Q: A tryptophan sits among the mostly hydrophobic side chains of a helix in this target, an SH3 domain-containing protein from winged insects (Pterygota). The binder is a 74-residue minibinder with two helices.

Target sequence: MWVPTKNKKYGVAVYNWEGDTRYALPLEIGDTVQILEECEGWFRGFCIKNRSLKGIFPVSYVCIKSCRVENEGANEVVTPLEDPVVNEVTLVLREWGHIWKKLYLVSGSNQAAGVLCDGPNNEHGE

Starting binder: SMRLLRYYARKIDEAENRINSLKDQIQGVFDLMNQQGRTKALQRELRRLGRALAATIRIFQKYVKLFREEKAKQ

Predicted starting complex, target first:
Amino acid sequence: MWVPTKNKKYGVAVYNWEGDTRYALPLEIGDTVQILEECEGWFRGFCIKNRSLKGIFPVSYVCIKSCRVENEGANEVVTPLEDPVVNEVTLVLREWGHIWKKLYLVSGSNQAAGVLCDGPNNEHGE
Amino acid sequence: SMRLLRYYARKIDEAENRINSLKDQIQGVFDLMNQQGRTKALQRELRRLGRALAATIRIFQKYVKLFREEKAKQ
Repeated sequence: MWVPTKNKKYGVAVYNWEGDTRYALPLEIGDTVQILEECEGWFRGFCIKNRSLKGIFPVSYVCIKSCRVENEGANEVVTPLEDPVVNEVTLVLREWGHIWKKLYLVSGSNQAAGVLCDGPNNEHGE
Repeated sequence: SMRLLRYYARKIDEAENRINSLKDQIQGVFDLMNQQGRTKALQRELRRLGRALAATIRIFQKYVKLFREEKAKQ
């Protein structure tokens, strides 16, 4: 049973999540989401940067954050209150996710080393 | 050569494993900061881990590039 949030609730994605079903909201580490509903290990909400796309995502993939909320014309600008060092390190994690995805899209594998090592099955030459 | 390709593949694998370990450690520090608040010690540790992660990503990219260049000579 989905339980609506009583007050505006926000989180920041701490993992990448593909969300391959049409009900899922894909997450990229560092994304800010608004959480609308909760049900046994799942949140339902949307990414602040794309308010029209709502979906579900695991609670463990998001860290609840206080946010500064400002109105800019018709849209809210939501900025998580976050330690500057956390922001810096999150950018590095996000970079790694992009590098990993580029390798995955080329290979169709989740393990870069495995894909790059797909050569002849030859045990000589150590 | 095949010997060089195997060497580069090992370096890529080592870098990837270290990146995954650093990611786990960083998540652990994130969790501690969220539970206990930030401290100078946690900020220093997070900065250290972030720098190590960035450096290891550069090593990973270096050996991926070398592997691909060597394979293209095939």

How do they meet?

A: That tryptophan, the target's Trp96, touches both binder helices, while the loop between them reaches the target's Asp83. All the structures and binding effects here come from computation, not measurement. Each variant alters the binder and is compared with the baseline, the best design so far.

Q: How does Q43W+I57M fare against the starting design?

A: In the binder's second helix, Gln43 hydrogen-bonds to the target's Asp83 and Ile57 rests against its Trp96. The variant is predicted to fare far worse. No reliable bound arrangement emerges, so there are no new contacts to interpret. Losing the hydrogen bond or disturbing the fit at Trp96 could each be responsible.

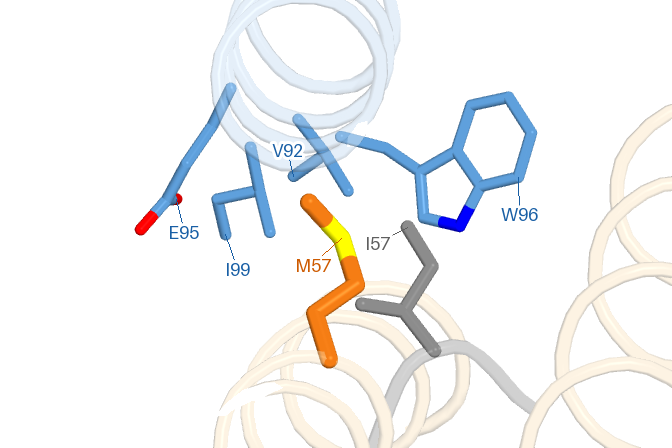
I57M near target Val92, Glu95, Trp96 and Ile99, with the old side chain gray, the new one orange and target residues blue. Throughout, dashed lines are the polar contacts of just the one model drawn; the text follows the consensus of the predictions, so the two can differ.

Q: Say we put in F30Y+F67R. Gain, loss or no real change?

A: Binder Phe30, in the first helix, contacts target Val86 and Leu93, and Phe67, in the second, contacts target Leu116. No real change is predicted. Tyr30 keeps both partners and adds hydrogen bonds to the side chain and backbone of target Thr90, while Arg67 finds no lasting partner and the binder shifts. A gain at one position may offset a loss at the other.

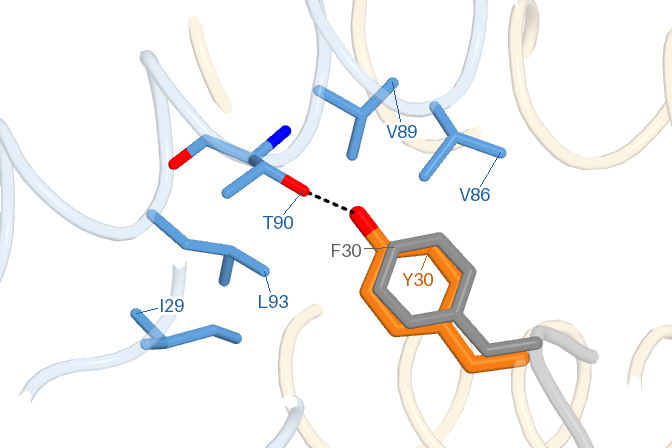
F30Y beside target Val86, Val89, Thr90 and Leu93.

Q: Does R6H+Q61F help or hurt?

A: Binder Arg6, early in the first helix, has no consistent target contact, and Gln61, in the second, lies against target Ile99. The pair hurts predicted binding badly. His6 is just as detached and Phe61 still meets Ile99, so the contacts do not explain the drop.

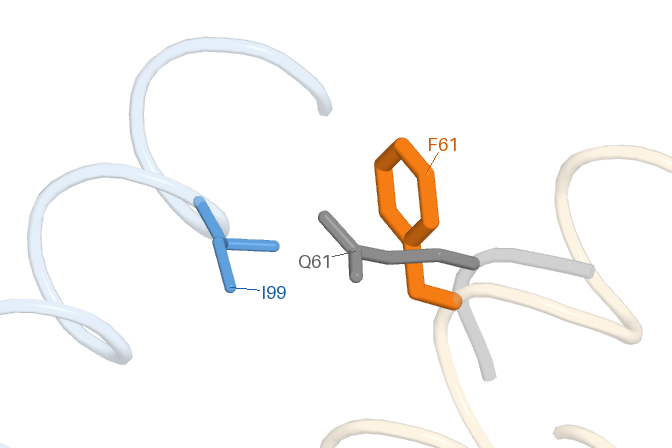
Q61F beside target Ile99.

Q: Is binding impaired by Q43N?

A: This shortens the binder side chain that hydrogen-bonds to target Asp83, and predicted binding is preserved. Asn43 keeps the bond and also touches target Val85, so either amide seems to serve. The starting design remains the baseline.

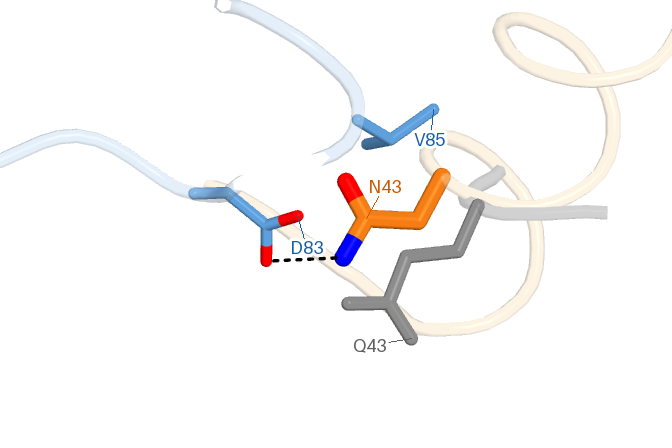
Q43N with target Asp83 and Val85.

Q: Frankly, is R3K+M33F bad news for binding?

A: In the binder's first helix, Arg3 has no regular partner and Met33 leans on target Val86. It is good news: predicted binding rises. Lys3 stays unengaged, and Phe33 only grazes target Cys63 and Val86. However, binder Phe30 now reaches target Val14 and Cys63, and binder Gln27 gains a hydrogen bond to target Tyr15. The benefit may come from these neighbors settling in, though neither substitution is tested alone. Both enter the baseline.

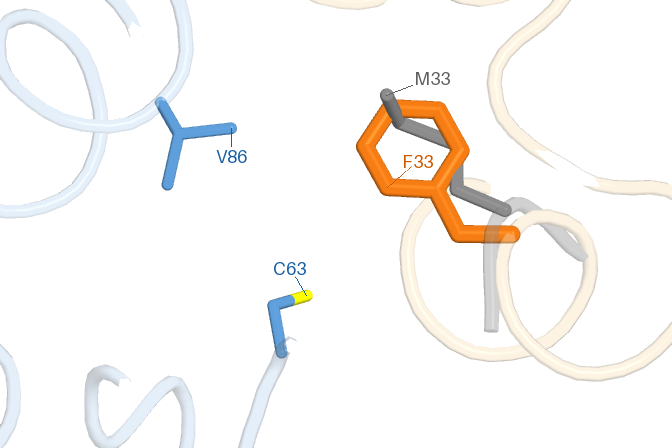
M33F near target Cys63 and Val86, with the old binder overlaid on the new pose.

Q: Briefly, how does F67Y compare with that baseline?

A: Binder Phe67 now lies against target Leu116 and Cys117. The variant fares about equally in the prediction. Tyr67 keeps both contacts, suggesting that the added hydroxyl contributes little, and it is not retained.

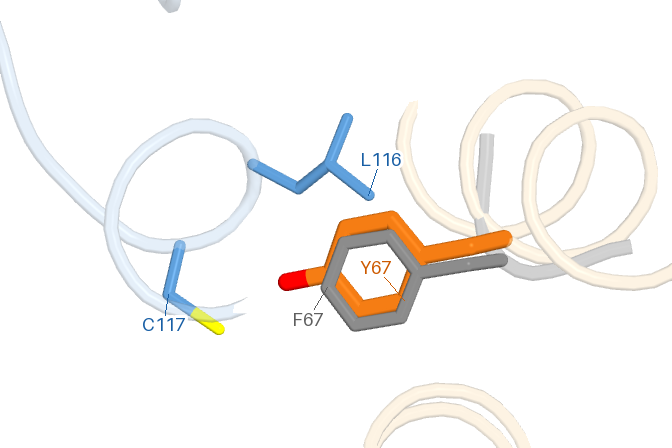
F67Y next to target Leu116 and Cys117.

Q: Suppose N34V goes in. Gain, loss or no real change?

A: Binder Asn34, late in the first helix, just brushes target Val59, Ser60 and Val62. There is no real change in computed binding. Val34 makes no lasting contact, and binder Gln27 loses its hydrogen bond to target Tyr15, so that bond probably matters little. Asn34 stays.

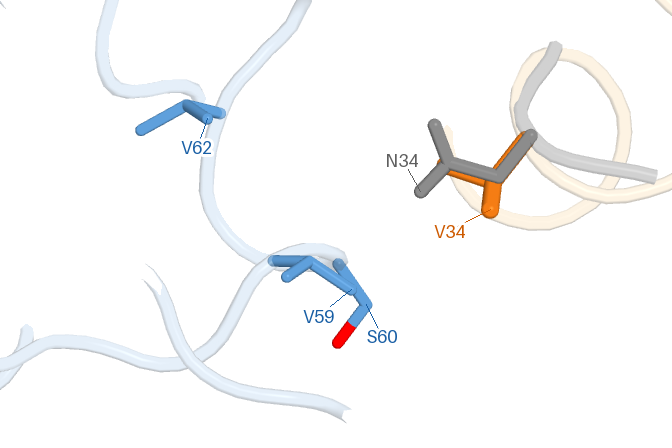
N34V near target Val59, Ser60 and Val62.

Q: Does Q27H help or hurt?

A: Binder Gln27, in the first helix, rests on target Tyr15 and hydrogen-bonds both to it and to the backbone of target Val14. The substitution helps predicted binding. His27 keeps the backbone bond and still lies against Tyr15, without hydrogen-bonding to it. A flat, less flexible side chain may fit this target loop better while still offering a polar nitrogen to the backbone. Q27H joins the baseline.

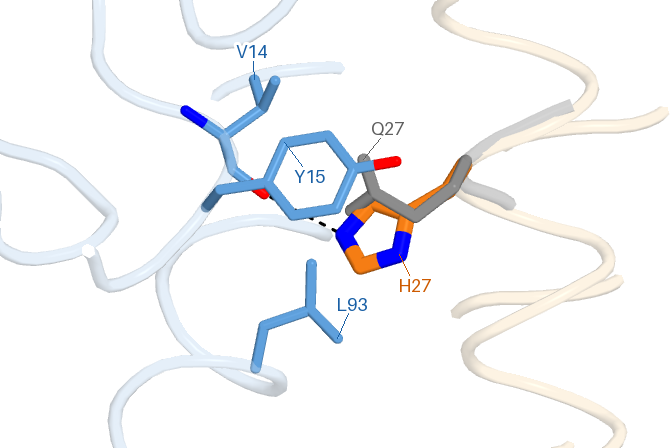
Q27H with target Val14, Tyr15 and Leu93.

Q: Is binding impaired by F67W?

A: Binder Phe67 touches target Leu116 in this baseline, and with the larger ring, modelled binding is preserved. Trp67 meets the same leucine, so the extra surface apparently goes unused. Phe67 stays.

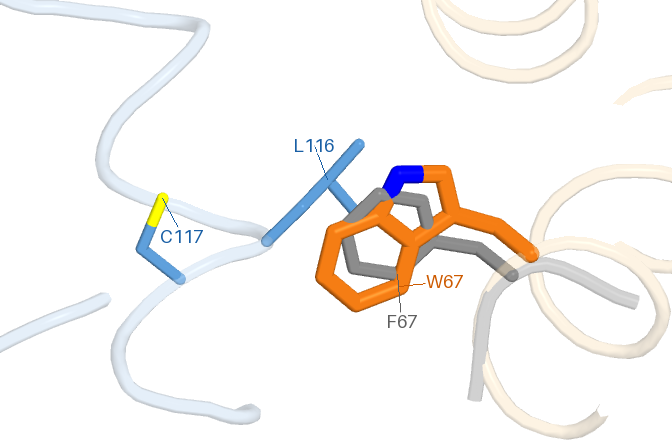
F67W beside target Leu116 and Cys117.

Q: Plainly put, is H27Q+F33M bad news?

A: Binder His27 engages target Val14 and Tyr15, and Phe33 now sits against target Cys63. Yes, predicted binding suffers greatly when both revert. Gln27 keeps the same partners and Met33 returns to target Val86. Despite some new contacts, including binder Phe30 with target Leu93, Phe30 leaves target Val14, binder Arg38 loses a hydrogen bond to the target's Ile64 backbone, and binder Arg51 loses a salt bridge to target Glu88. Positions 27 and 33 together seem to influence how the wider interface seats. The baseline holds.

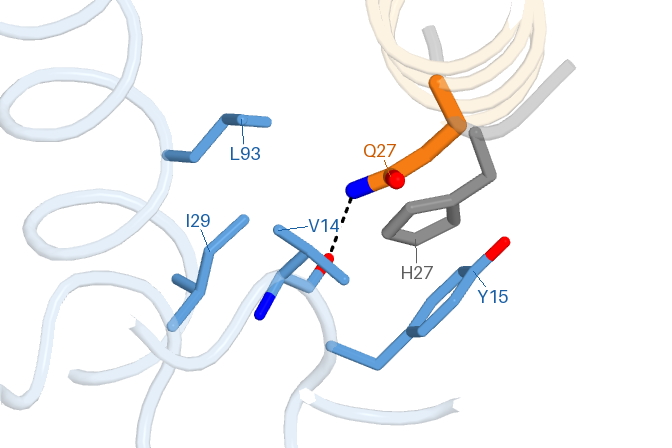
H27Q near target Val14, Tyr15, Ile29 and Leu93.

Q: In short, how does A9L fare against the baseline?

A: Binder Ala9, in the first helix, makes only glancing contact with target Ala113 and Cys117. The variant is expected to fare about equally. Leu9 reaches both, along with target Leu116, but more hydrophobic contact at this end seems to bring little. Ala9 stays.

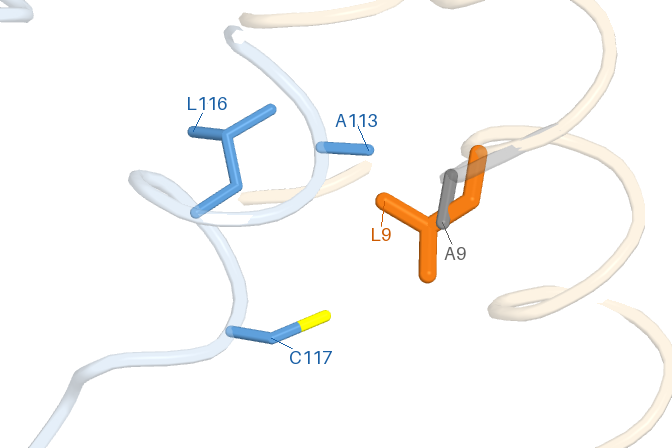
A9L with target Ala113, Leu116 and Cys117.

Q: Say we build in F33L+R38Y. Gain, loss or no real change?

A: Binder Phe33 contacts target Cys63, while Arg38, in the binder's loop, bonds to the target's Ile64 backbone and forms a salt bridge with its Asp83. The prediction is a gain. Leu33 keeps Cys63, and Tyr38 keeps the backbone bond while lying against target Asp83 and Val86. Binder Asn34 also bonds to the Ile64 backbone, and His27 settles against target Val14. A closer fit along the target's strand may outweigh the lost salt bridge, though the credit cannot be divided. Both substitutions are carried forward.

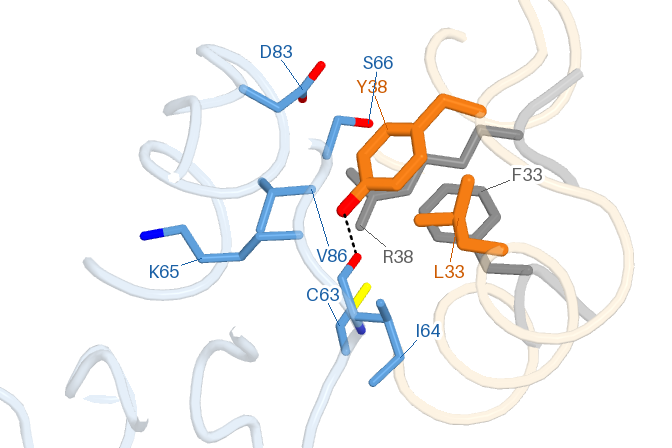
F33L+R38Y near target Cys63, Ile64, Asp83 and Val86.

Q: Does K23M+Y38K help or hurt?

A: Binder Lys23, in the first helix, lies along target Trp96, and Tyr38 spans target Ile64, Asp83 and Val86. It does neither, by prediction. Met23 contacts target Leu93 as well as Trp96, while Lys38 trades the tyrosine's contacts for a salt bridge to Asp83. Binder Ile26 and Gln43 pick up target Leu93 and Val85, respectively. The added packing may balance the lost backbone bond, and the baseline is unchanged.

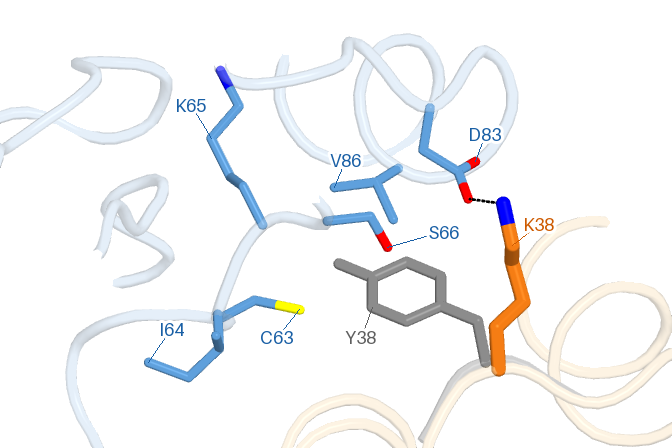
Y38K near target Cys63, Ile64, Asp83 and Val86.

Q: Is binding impaired by D13Q?

A: Binder Asp13, in the first helix, only skims target Gln111 and Ala113. Yes, predicted binding is severely impaired. Gln13 has no stable partner and the binder shifts: its Lys23, Ile26 and Phe30 gather on target Leu93, His27 loses its packing against target Val14, and Phe30 leaves target Cys63 and Val89. The aspartate may help set the binder's orientation, but its own faint contacts do not explain how.

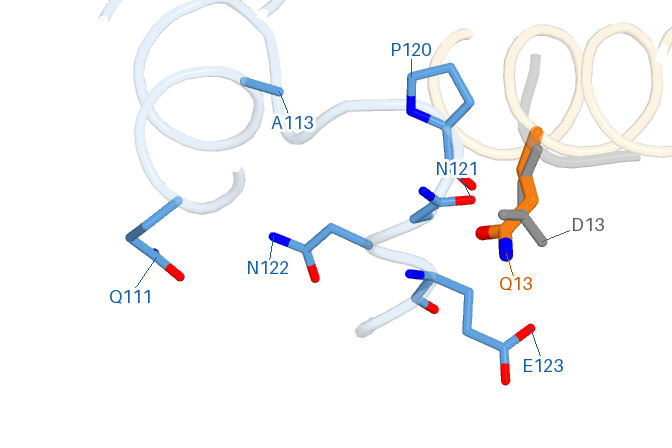
D13Q with target Gln111, Ala113 and Pro120 through Glu123.

Q: Candidly, is Y38K+Q43L bad news for binding?

A: Binder Tyr38 bonds to the target's Ile64 backbone and touches its Asp83 and Val86, and binder Gln43 hydrogen-bonds to Asp83. Yes, computed binding suffers. Lys38 forms a salt bridge with Asp83, but Leu43 can only lean on that carboxylate. Binder Leu33 also loses target Cys63, although binder Ile12 and Ile26 gain contacts. Since Lys38 is tolerated alongside K23M, removing a polar partner from Asp83 is a plausible cause, but Met23 might instead be masking a cost of Lys38 in that variant. Neither substitution is kept.

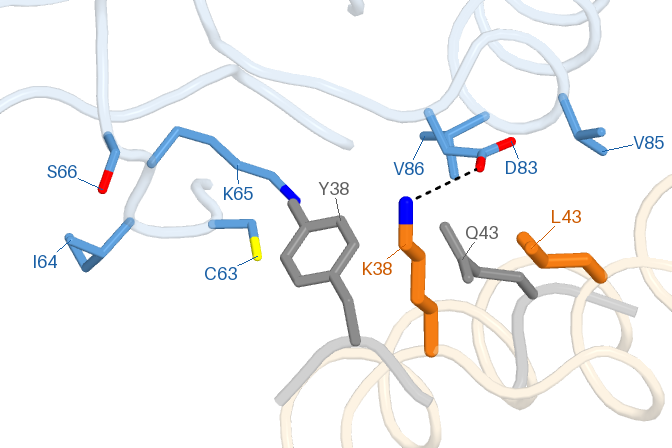
Y38K+Q43L near target Cys63, Ile64, Asp83, Val85 and Val86.

Q: How does A9V compare with the baseline?

A: Binder Ala9 still lightly brushes target Ala113 and Cys117. The variant is predicted to fare about equally. Val9 rests against Cys117, while binder Glu16 and Phe60 lose their contacts with target Ala112. As with leucine, more bulk here seems to offer no net benefit, and Ala9 stays.

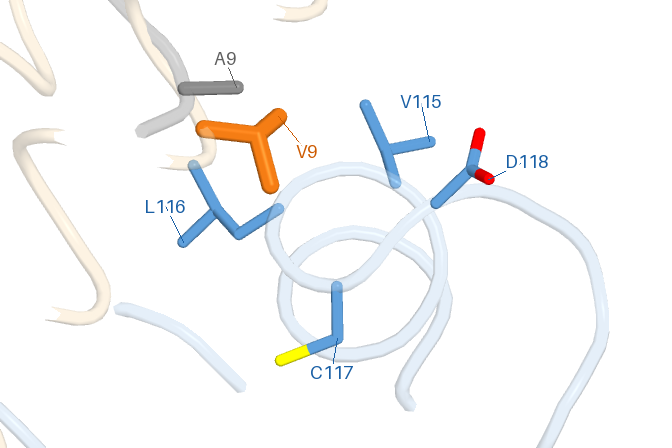
A9V beside target Val115, Leu116, Cys117 and Asp118.

Q: Which design is best overall?

A: The one carrying R3K+Q27H+M33L+R38Y. It is predicted to bind far better than the start, with a confidently modelled interface.

Its sequence: SMKLLRYYARKIDEAENRINSLKDQIHGVFDLLNQQGYTKALQRELRRLGRALAATIRIFQKYVKLFREEKAKQ

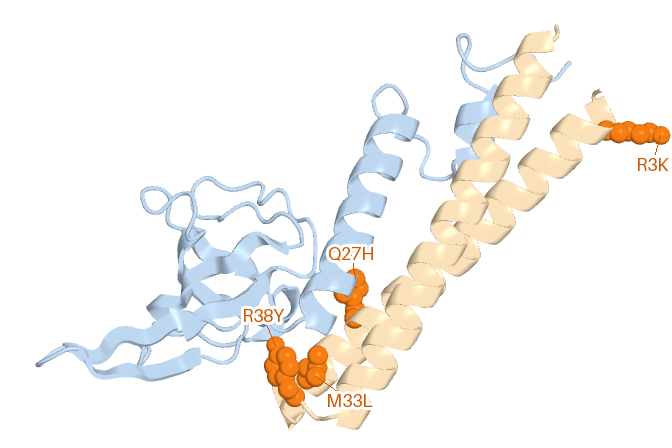
The whole final complex, with the target pale blue, the binder pale orange and side chains that differ from the start as orange spheres.

Q: What does this target want from a binder?

A: The predictions favor a hydrophobic face along the target's helix. Binder Ile19, Ile57, Phe60 and the long side chain of Lys23 surround target Trp96, while binder Ile26, Phe30, Leu46 and Leu53 cover the target from Val85 to Leu93. Alongside, binder Arg51 and Arg58 pair with target Glu88 and Glu95.

The predicted gains cluster where the binder meets the neighboring target loops and strand. They favor histidine at binder position 27 for target Val14 and Tyr15, and leucine at 33 together with tyrosine at 38 for target Cys63 and the Ile64 backbone. An amide at binder position 43 appears to suit target Asp83.

Larger side chains at binder positions 9 and 67 bring no computed advantage. The predictions favor keeping Asp13 over glutamine, and avoiding Q43W+I57M, R6H+Q61F and Y38K+Q43L, although no single member of those pairs can be assigned the blame.